# Mutating a minibinder against a bacterial glutaredoxin-like protein

Target, a bacterial glutaredoxin-like protein: MKMINDDVKKQLTNVLEQMVNDVTIALFTQEGDCYSCEETNSFMQEMEELSGKIHFKTYDLNKDSDLAKQYNVKMVPSIVLLNHNEEYEGIKFNGIPAGHEINSFIPALLEVSGKTSAVPEQLTRQIQAIDKPVNIKVFVTLSCPHCAGAVQKAHKLALMNKHIDGEMIEAQTFNELSNQFNVSGVPKIVINDEFELVGNQPIEAFLDEINNI

Starting minibinder: QFLDYEDFKNMTREEFKEYIDDFYKKNEGGDYSRFPGPSLSDMSDEEYEEFVKNWAFYVLFEYR

Folding the sequences together gives this model.
Amino acid sequence: MKMINDDVKKQLTNVLEQMVNDVTIALFTQEGDCYSCEETNSFMQEMEELSGKIHFKTYDLNKDSDLAKQYNVKMVPSIVLLNHNEEYEGIKFNGIPAGHEINSFIPALLEVSGKTSAVPEQLTRQIQAIDKPVNIKVFVTLSCPHCAGAVQKAHKLALMNKHIDGEMIEAQTFNELSNQFNVSGVPKIVINDEFELVGNQPIEAFLDEINNI
Amino acid sequence: QFLDYEDFKNMTREEFKEYIDDFYKKNEGGDYSRFPGPSLSDMSDEEYEEFVKNWAFYVLFEYR
């Protein structure tokens, strides 16, 4: 199944030349009931072909349950990105990162590889000072034009602080979870299952909510 | 006809909003306003340029 057209492959190959270090795409699936697992697997195989710095590994949610627990992977399909030391830095995608989420997935690859964007010093100090567990869920749909920006911010926070876990959740794939959190407009940001933001908010708004934990 | 980054970049923000509204009406069954976020007119120039680049890549990725 072809997921990436030739024009896109050419542009992605050029963008991915910016990668600094190797990145591993770790895809969790399961046998039987897994919406879009085949498409996600095909998409990630094509991504691996675009750069010698991209490595693709597949795992089973149930057979590899120790590793799933280590990365806090609870649903399928899910992608975690691992740095060149095979370390999980809190960057996760639950569901296929297609549609507009190509614009969160590619930056995440670059960031985990070491090609990072600067954050102002005062924000860096605030982010690094967080010493409590933080989980950031960003509910998206693939047609949502503002969602990738919110996903990028959640992932940036996770990269900058080991206590922060940032995950995209594709709301149509994971409809029950989306209903649990009353997701109607996207992006919807849920921090520690309790604190909520709606829309692509500035990173300062994420930090304000984290202070309420 | 496929539009690209240069086509979108040369639109005014008002023209681009009309294009996006029409795009979602025809292709996704809704309109752009259902997605909470800053309006195109309220974005900084930097935010808007990034949005245009991301939009162009989304269209290339999904519809080319």

All structures and binding changes described here are computational predictions rather than laboratory observations.

1. F61→M with R64→Y is predicted to be unfavorable for binding relative to the starting design, which remains the reference, the best design so far. In the binder's third helix, F61 rests against target V8, F43, A98, G99 and I102. Methionine loses A98 and G99, while the binder's terminal Y64 gains a closer contact with target N5. A flexible chain may fill this largely nonpolar site less well than a ring, although the two mutations are not separated.

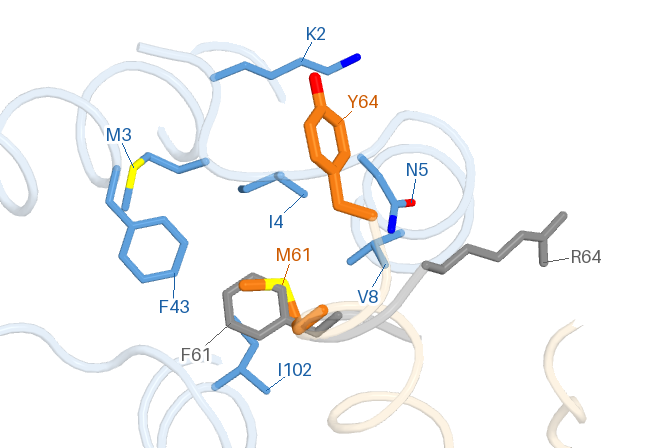
F61→M and R64→Y near target N5, V8, F43 and I102, with old side chains gray, new ones orange and target residues blue. Only one of the repeated predictions is pictured each time, with dashes for its possible hydrogen bonds; some don't hold up in repeat predictions, and the text doesn't count them.

2. In this binder, F35→Y with F51→Q sharply reduces predicted binding. The loop tyrosine keeps the phenylalanine's contacts with target S143, C144, P145 and V186 and adds a hydrogen bond to S143. In helix 3, however, Q51 only grazes target P145 and H146, which F51 covers. Binder P36 and F61 also lose touch with target G185 and G99, respectively. The new hydrogen bond probably cannot repay the lost nonpolar contact.

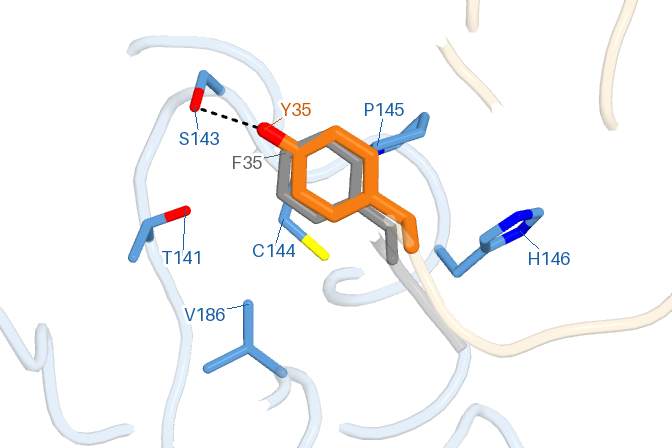
F35→Y beside target S143, C144, P145 and V186.

3. Checked in silico, E28→T with F51→A looks like a large downgrade. No reliable bound arrangement emerges, so new contacts cannot be read. Binder E28, in helix 2, only brushes target S143, whereas alanine at 51 removes the ring lying against target P145 and H146. That deletion is the likelier cause, consistent with candidate 2.

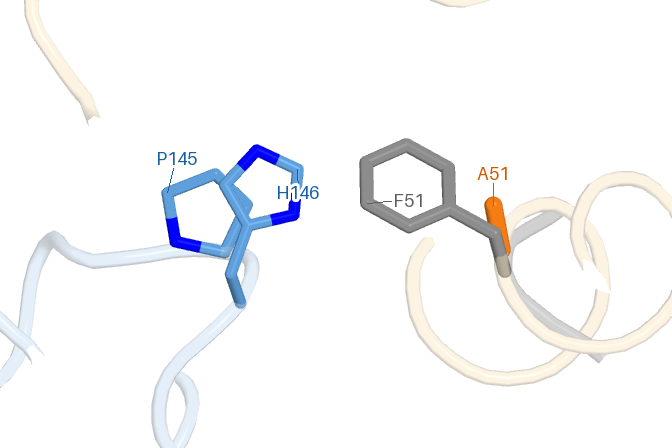
F51→A with target P145 and H146.

4. L60→N with F61→Y is predicted to be strongly unfavorable for binding. In helix 3, L60 touches target V8 and Q11, and its backbone hydrogen-bonds to target N5. Asparagine trades all this for a hydrogen bond to Q11, while Y61 loses target A98. Both mutations bring polar groups to a largely hydrophobic patch, where shedding water may cost more than it returns.

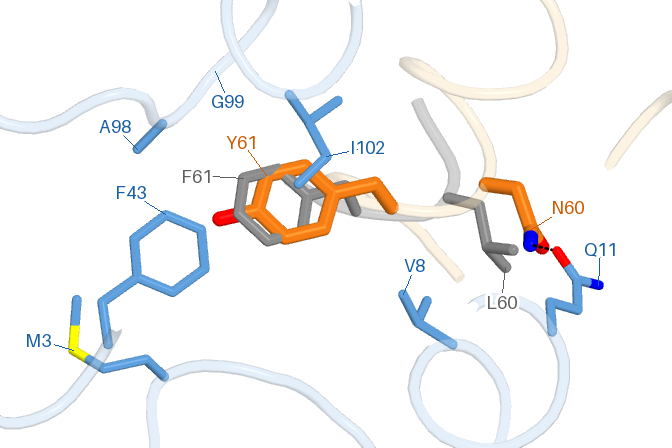
L60→N and F61→Y near target V8, Q11, F43, A98 and I102.

5. L60→K with F61→Y greatly weakens predicted binding. The model cannot place this candidate with confidence. A charge replaces the leucine beside target V8, and a hydroxyl is again added to the ring facing target F43 and I102. The polarity argument fits, but the shared tyrosine prevents a separate verdict on position 60.

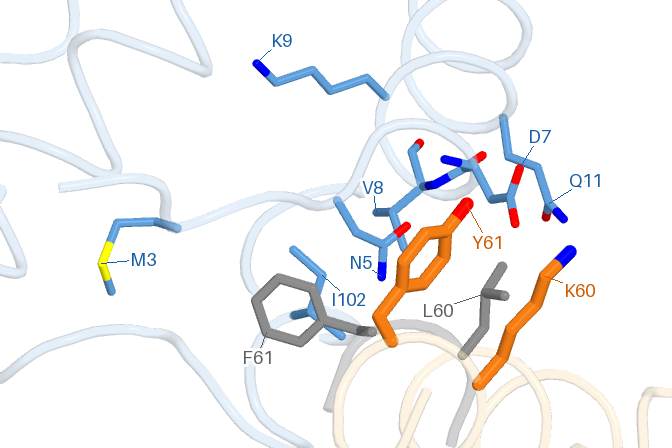
L60→K and F61→Y, laid onto the earlier design's pose, near target N5, V8, Q11 and I102.

6. In silico, W55→F with F57→M looks like a major upgrade, and both mutations pass into a new reference. Both lie in helix 3. F55 retains only a faint version of the tryptophan's contact with target H100. M57 keeps target L12 but exchanges V8 and I102 for Q11 and N103. Binder L60 gains target D7, and binder Y32 no longer lies against target H146. Smaller side chains may let the helix settle better, but the contacts do not clearly explain the gain or assign it to either mutation.

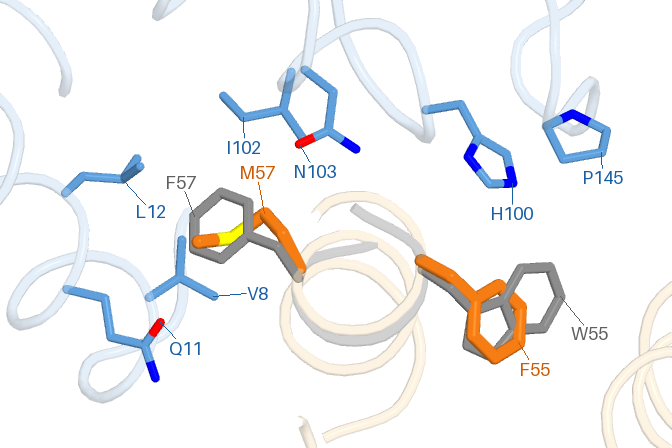
W55→F and F57→M among target V8, Q11, L12, H100, I102 and N103.

7. F35→N with Y58→Q is computed to be highly unfavorable for binding, and the complex has no dependable geometry. In the reference, the loop's F35 covers target S143 to P145 and V186, while Y58 in helix 3 lies against target G99 and H100. Small amides probably cannot replace these broad aromatic surfaces, though either loss could dominate.

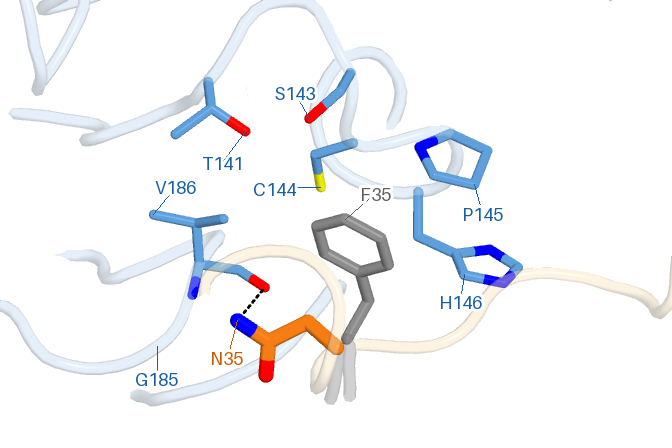
F35→N beside target S143, C144, P145 and V186.

8. In this binder, E28→P with E62→A markedly reduces predicted binding, again leaving the placement uncertain. Alanine cannot make the hydrogen bond from E62, in helix 3, to the backbone of target G99. Position 28 has little target contact to lose, but proline could distort helix 2. Either effect might account for the result.

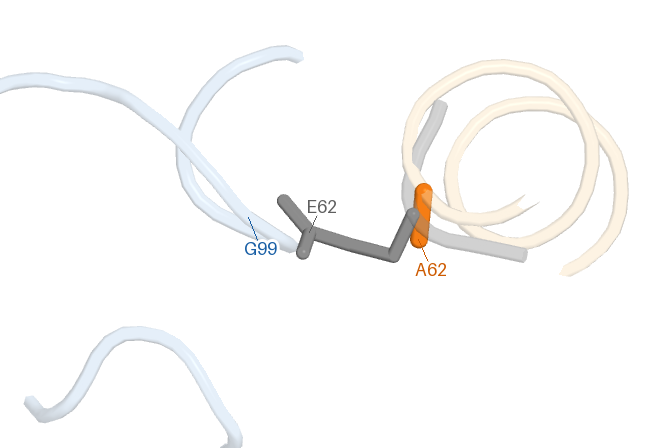
E62→A next to target G99.

9. Modelled together, G37→A and F61→M look like a downgrade. The loop alanine makes firmer contact with target H146, and binder M57 reaches target V8. However, M61 again loses target A98 and G99, and binder E62 loses its hydrogen bond to G99. The same loss at 61 alongside different partner mutations strengthens the inference that this site prefers phenylalanine.

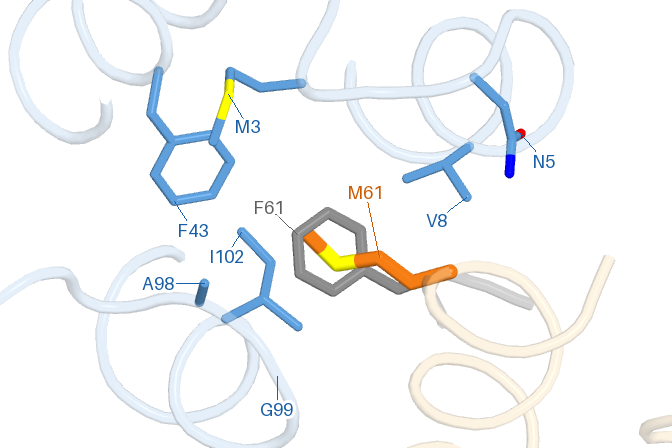
F61→M among target V8, F43, A98, G99 and I102.

10. E28→Q with M57→W is predicted to be very unfavorable for binding. Q28 sits more closely against target S143. W57 keeps target Q11 and L12 but swaps N103 for V15, and binder F61 loses target V8. The bulky indole may push helix 3 out of position, which would agree with methionine replacing phenylalanine in candidate 6. Neither comparison isolates position 57.

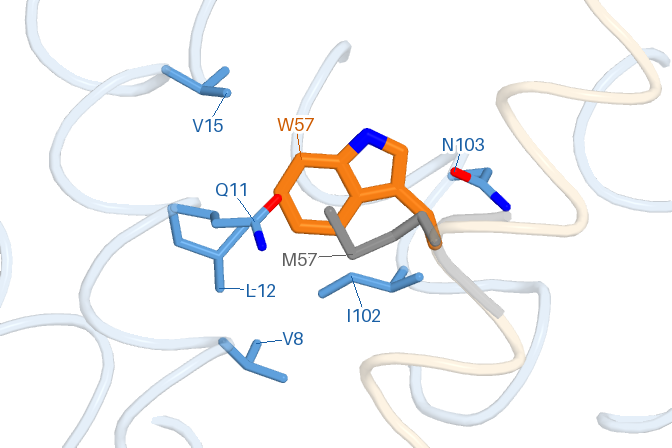
M57→W near target Q11, L12, V15 and N103.

11. Y24→F with L60→N lowers predicted binding steeply, and no trustworthy complex results. In helix 2, Y24 touches target P145 and hydrogen-bonds to target H100 and the S143 backbone. Phenylalanine lacks the hydroxyl for these bonds. Asparagine meanwhile removes the leucine beside target D7, V8 and Q11. Since L60→N also appears in candidate 4, the hydroxyl's own importance remains uncertain.

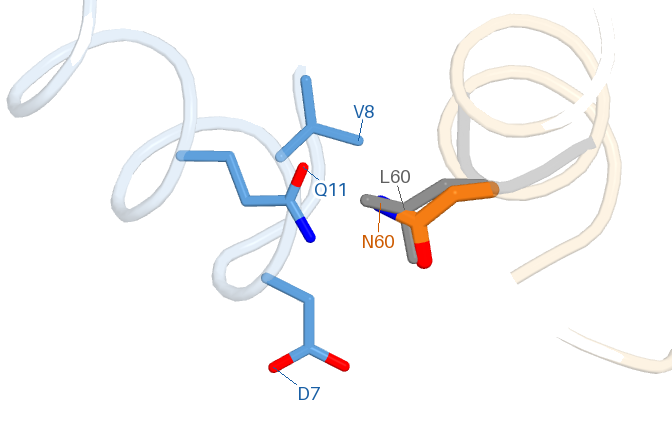
L60→N, laid onto the earlier design's pose, beside target D7, V8 and Q11.

12. Checked computationally, R34→K with M43→I looks like a wash, and the reference is kept. These binder loop residues originally just skim target S143 and H146, respectively, and neither replacement makes a lasting contact. Binder Y32 regains close contact with H146 without evident benefit. Such peripheral side chains seem to tolerate conservative change.

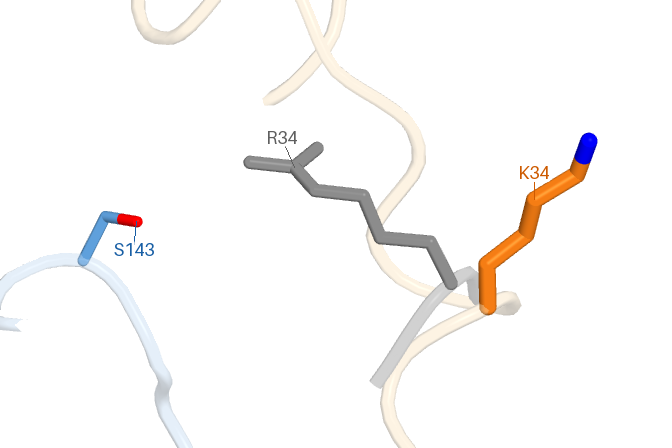
R34→K near target S143.

13. E28→V with P36→K is predicted to be favorable for binding, and this candidate becomes the reference. V28, like the glutamate, scarcely meets target S143. In the loop, K36 keeps the proline's contacts with target G185, V186 and V198, loses G199, and adds backbone-to-backbone hydrogen bonds with target V186 and N200. Binder R34 also pairs with the V186 backbone. Binder Y24 and M57 gain side-on contact with target S143 and V8, respectively, while binder Y32 loses its hydrogen bond to target H146. Replacing proline frees a backbone NH and relaxes the loop's geometry, so main-chain pairing is a more plausible explanation than lysine's charge. A contribution from V28 cannot be excluded.

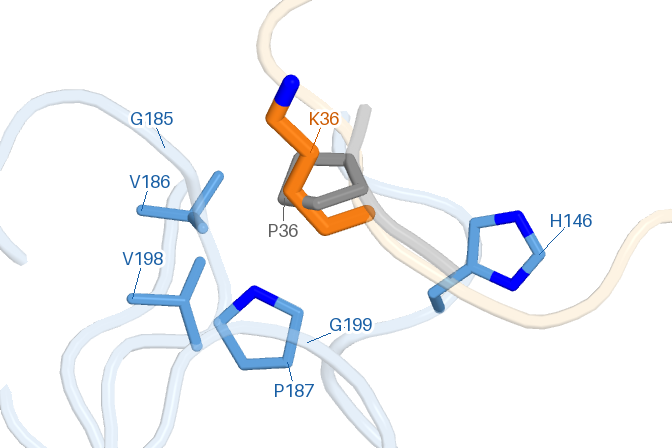
P36→K beside target G185, V186, V198 and G199.

14. In this binder, N54→D with E62→M reduces predicted binding. In helix 3, D54 preserves the asparagine's contact with target N103, including the hydrogen bond from its own backbone. M62 makes no persistent target contact, forfeiting the glutamate's hydrogen bond to the backbone of target G99. That loss is the more likely cause.

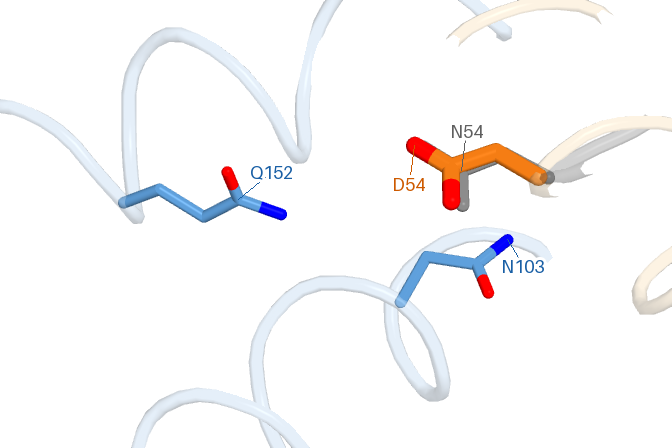
N54→D with target N103 and Q152.

15. In silico, G30→V with N54→D looks neutral, leaving the reference unchanged. Binder loop position 30 stays clear of the target with either residue, and D54 again retains its hold on target N103. A bond made through the backbone can survive a change of side chain. Unless the two mutations offset each other, this points to E62→M as the liability in candidate 14.

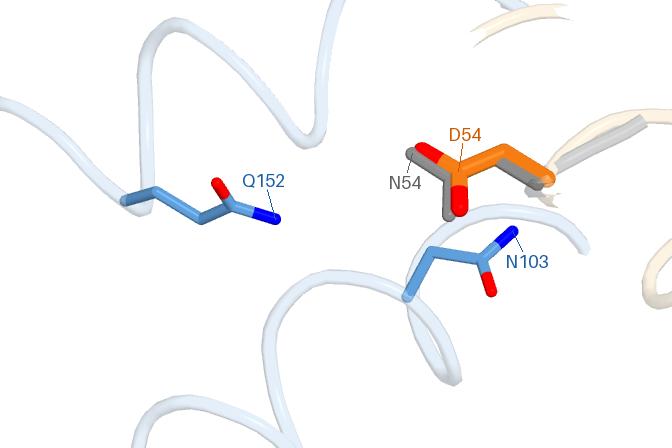
N54→D, from the candidate also carrying G30→V, with target N103 and Q152.

The best design overall is candidate 13, which carries E28→V, P36→K, W55→F and F57→M. Its interface is modelled with confidence, and it is predicted to bind far better than the starting design.

Final sequence: QFLDYEDFKNMTREEFKEYIDDFYKKNVGGDYSRFKGPSLSDMSDEEYEEFVKNFAMYVLFEYR

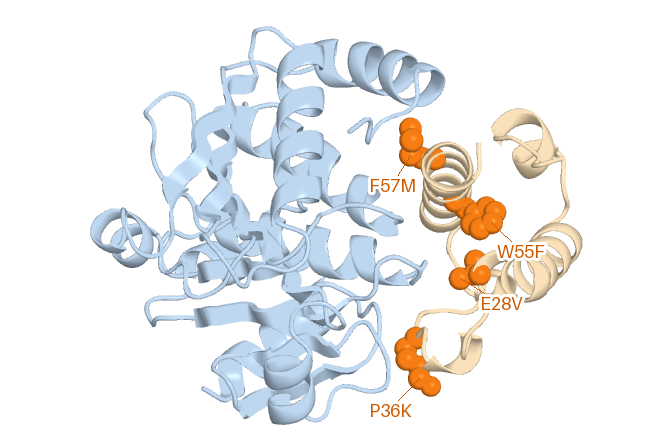
The final complex, with the target pale blue, the binder pale orange and side chains that differ from the start as orange spheres.

Because mutations come in pairs, preferences at single positions are inferences. Against the target surface around V8, Q11, F43 and A98 to N103, the predictions favor binder phenylalanine at 61, leucine at 60 and methionine at 57, the last in company with phenylalanine at 55. They also favor keeping Y58 against target G99 and H100, and E62 bonded to the G99 backbone.

Around target S143 to H146, they favor aromatic rings at binder 35 and 51, and a tyrosine at 24 that bridges target H100 and S143. Beside target V186 and N200, they favor a loop able to pair through its backbone, as seen with lysine at 36 and valine at 28. Binder positions 30, 34, 43 and 54 appear tolerant of the changes tried.

The predictions argue against polar replacements at binder 35, 51, 58, 60 and 61, smaller side chains at 51 and 61, tryptophan at 57, and loss of the carboxylate at 62.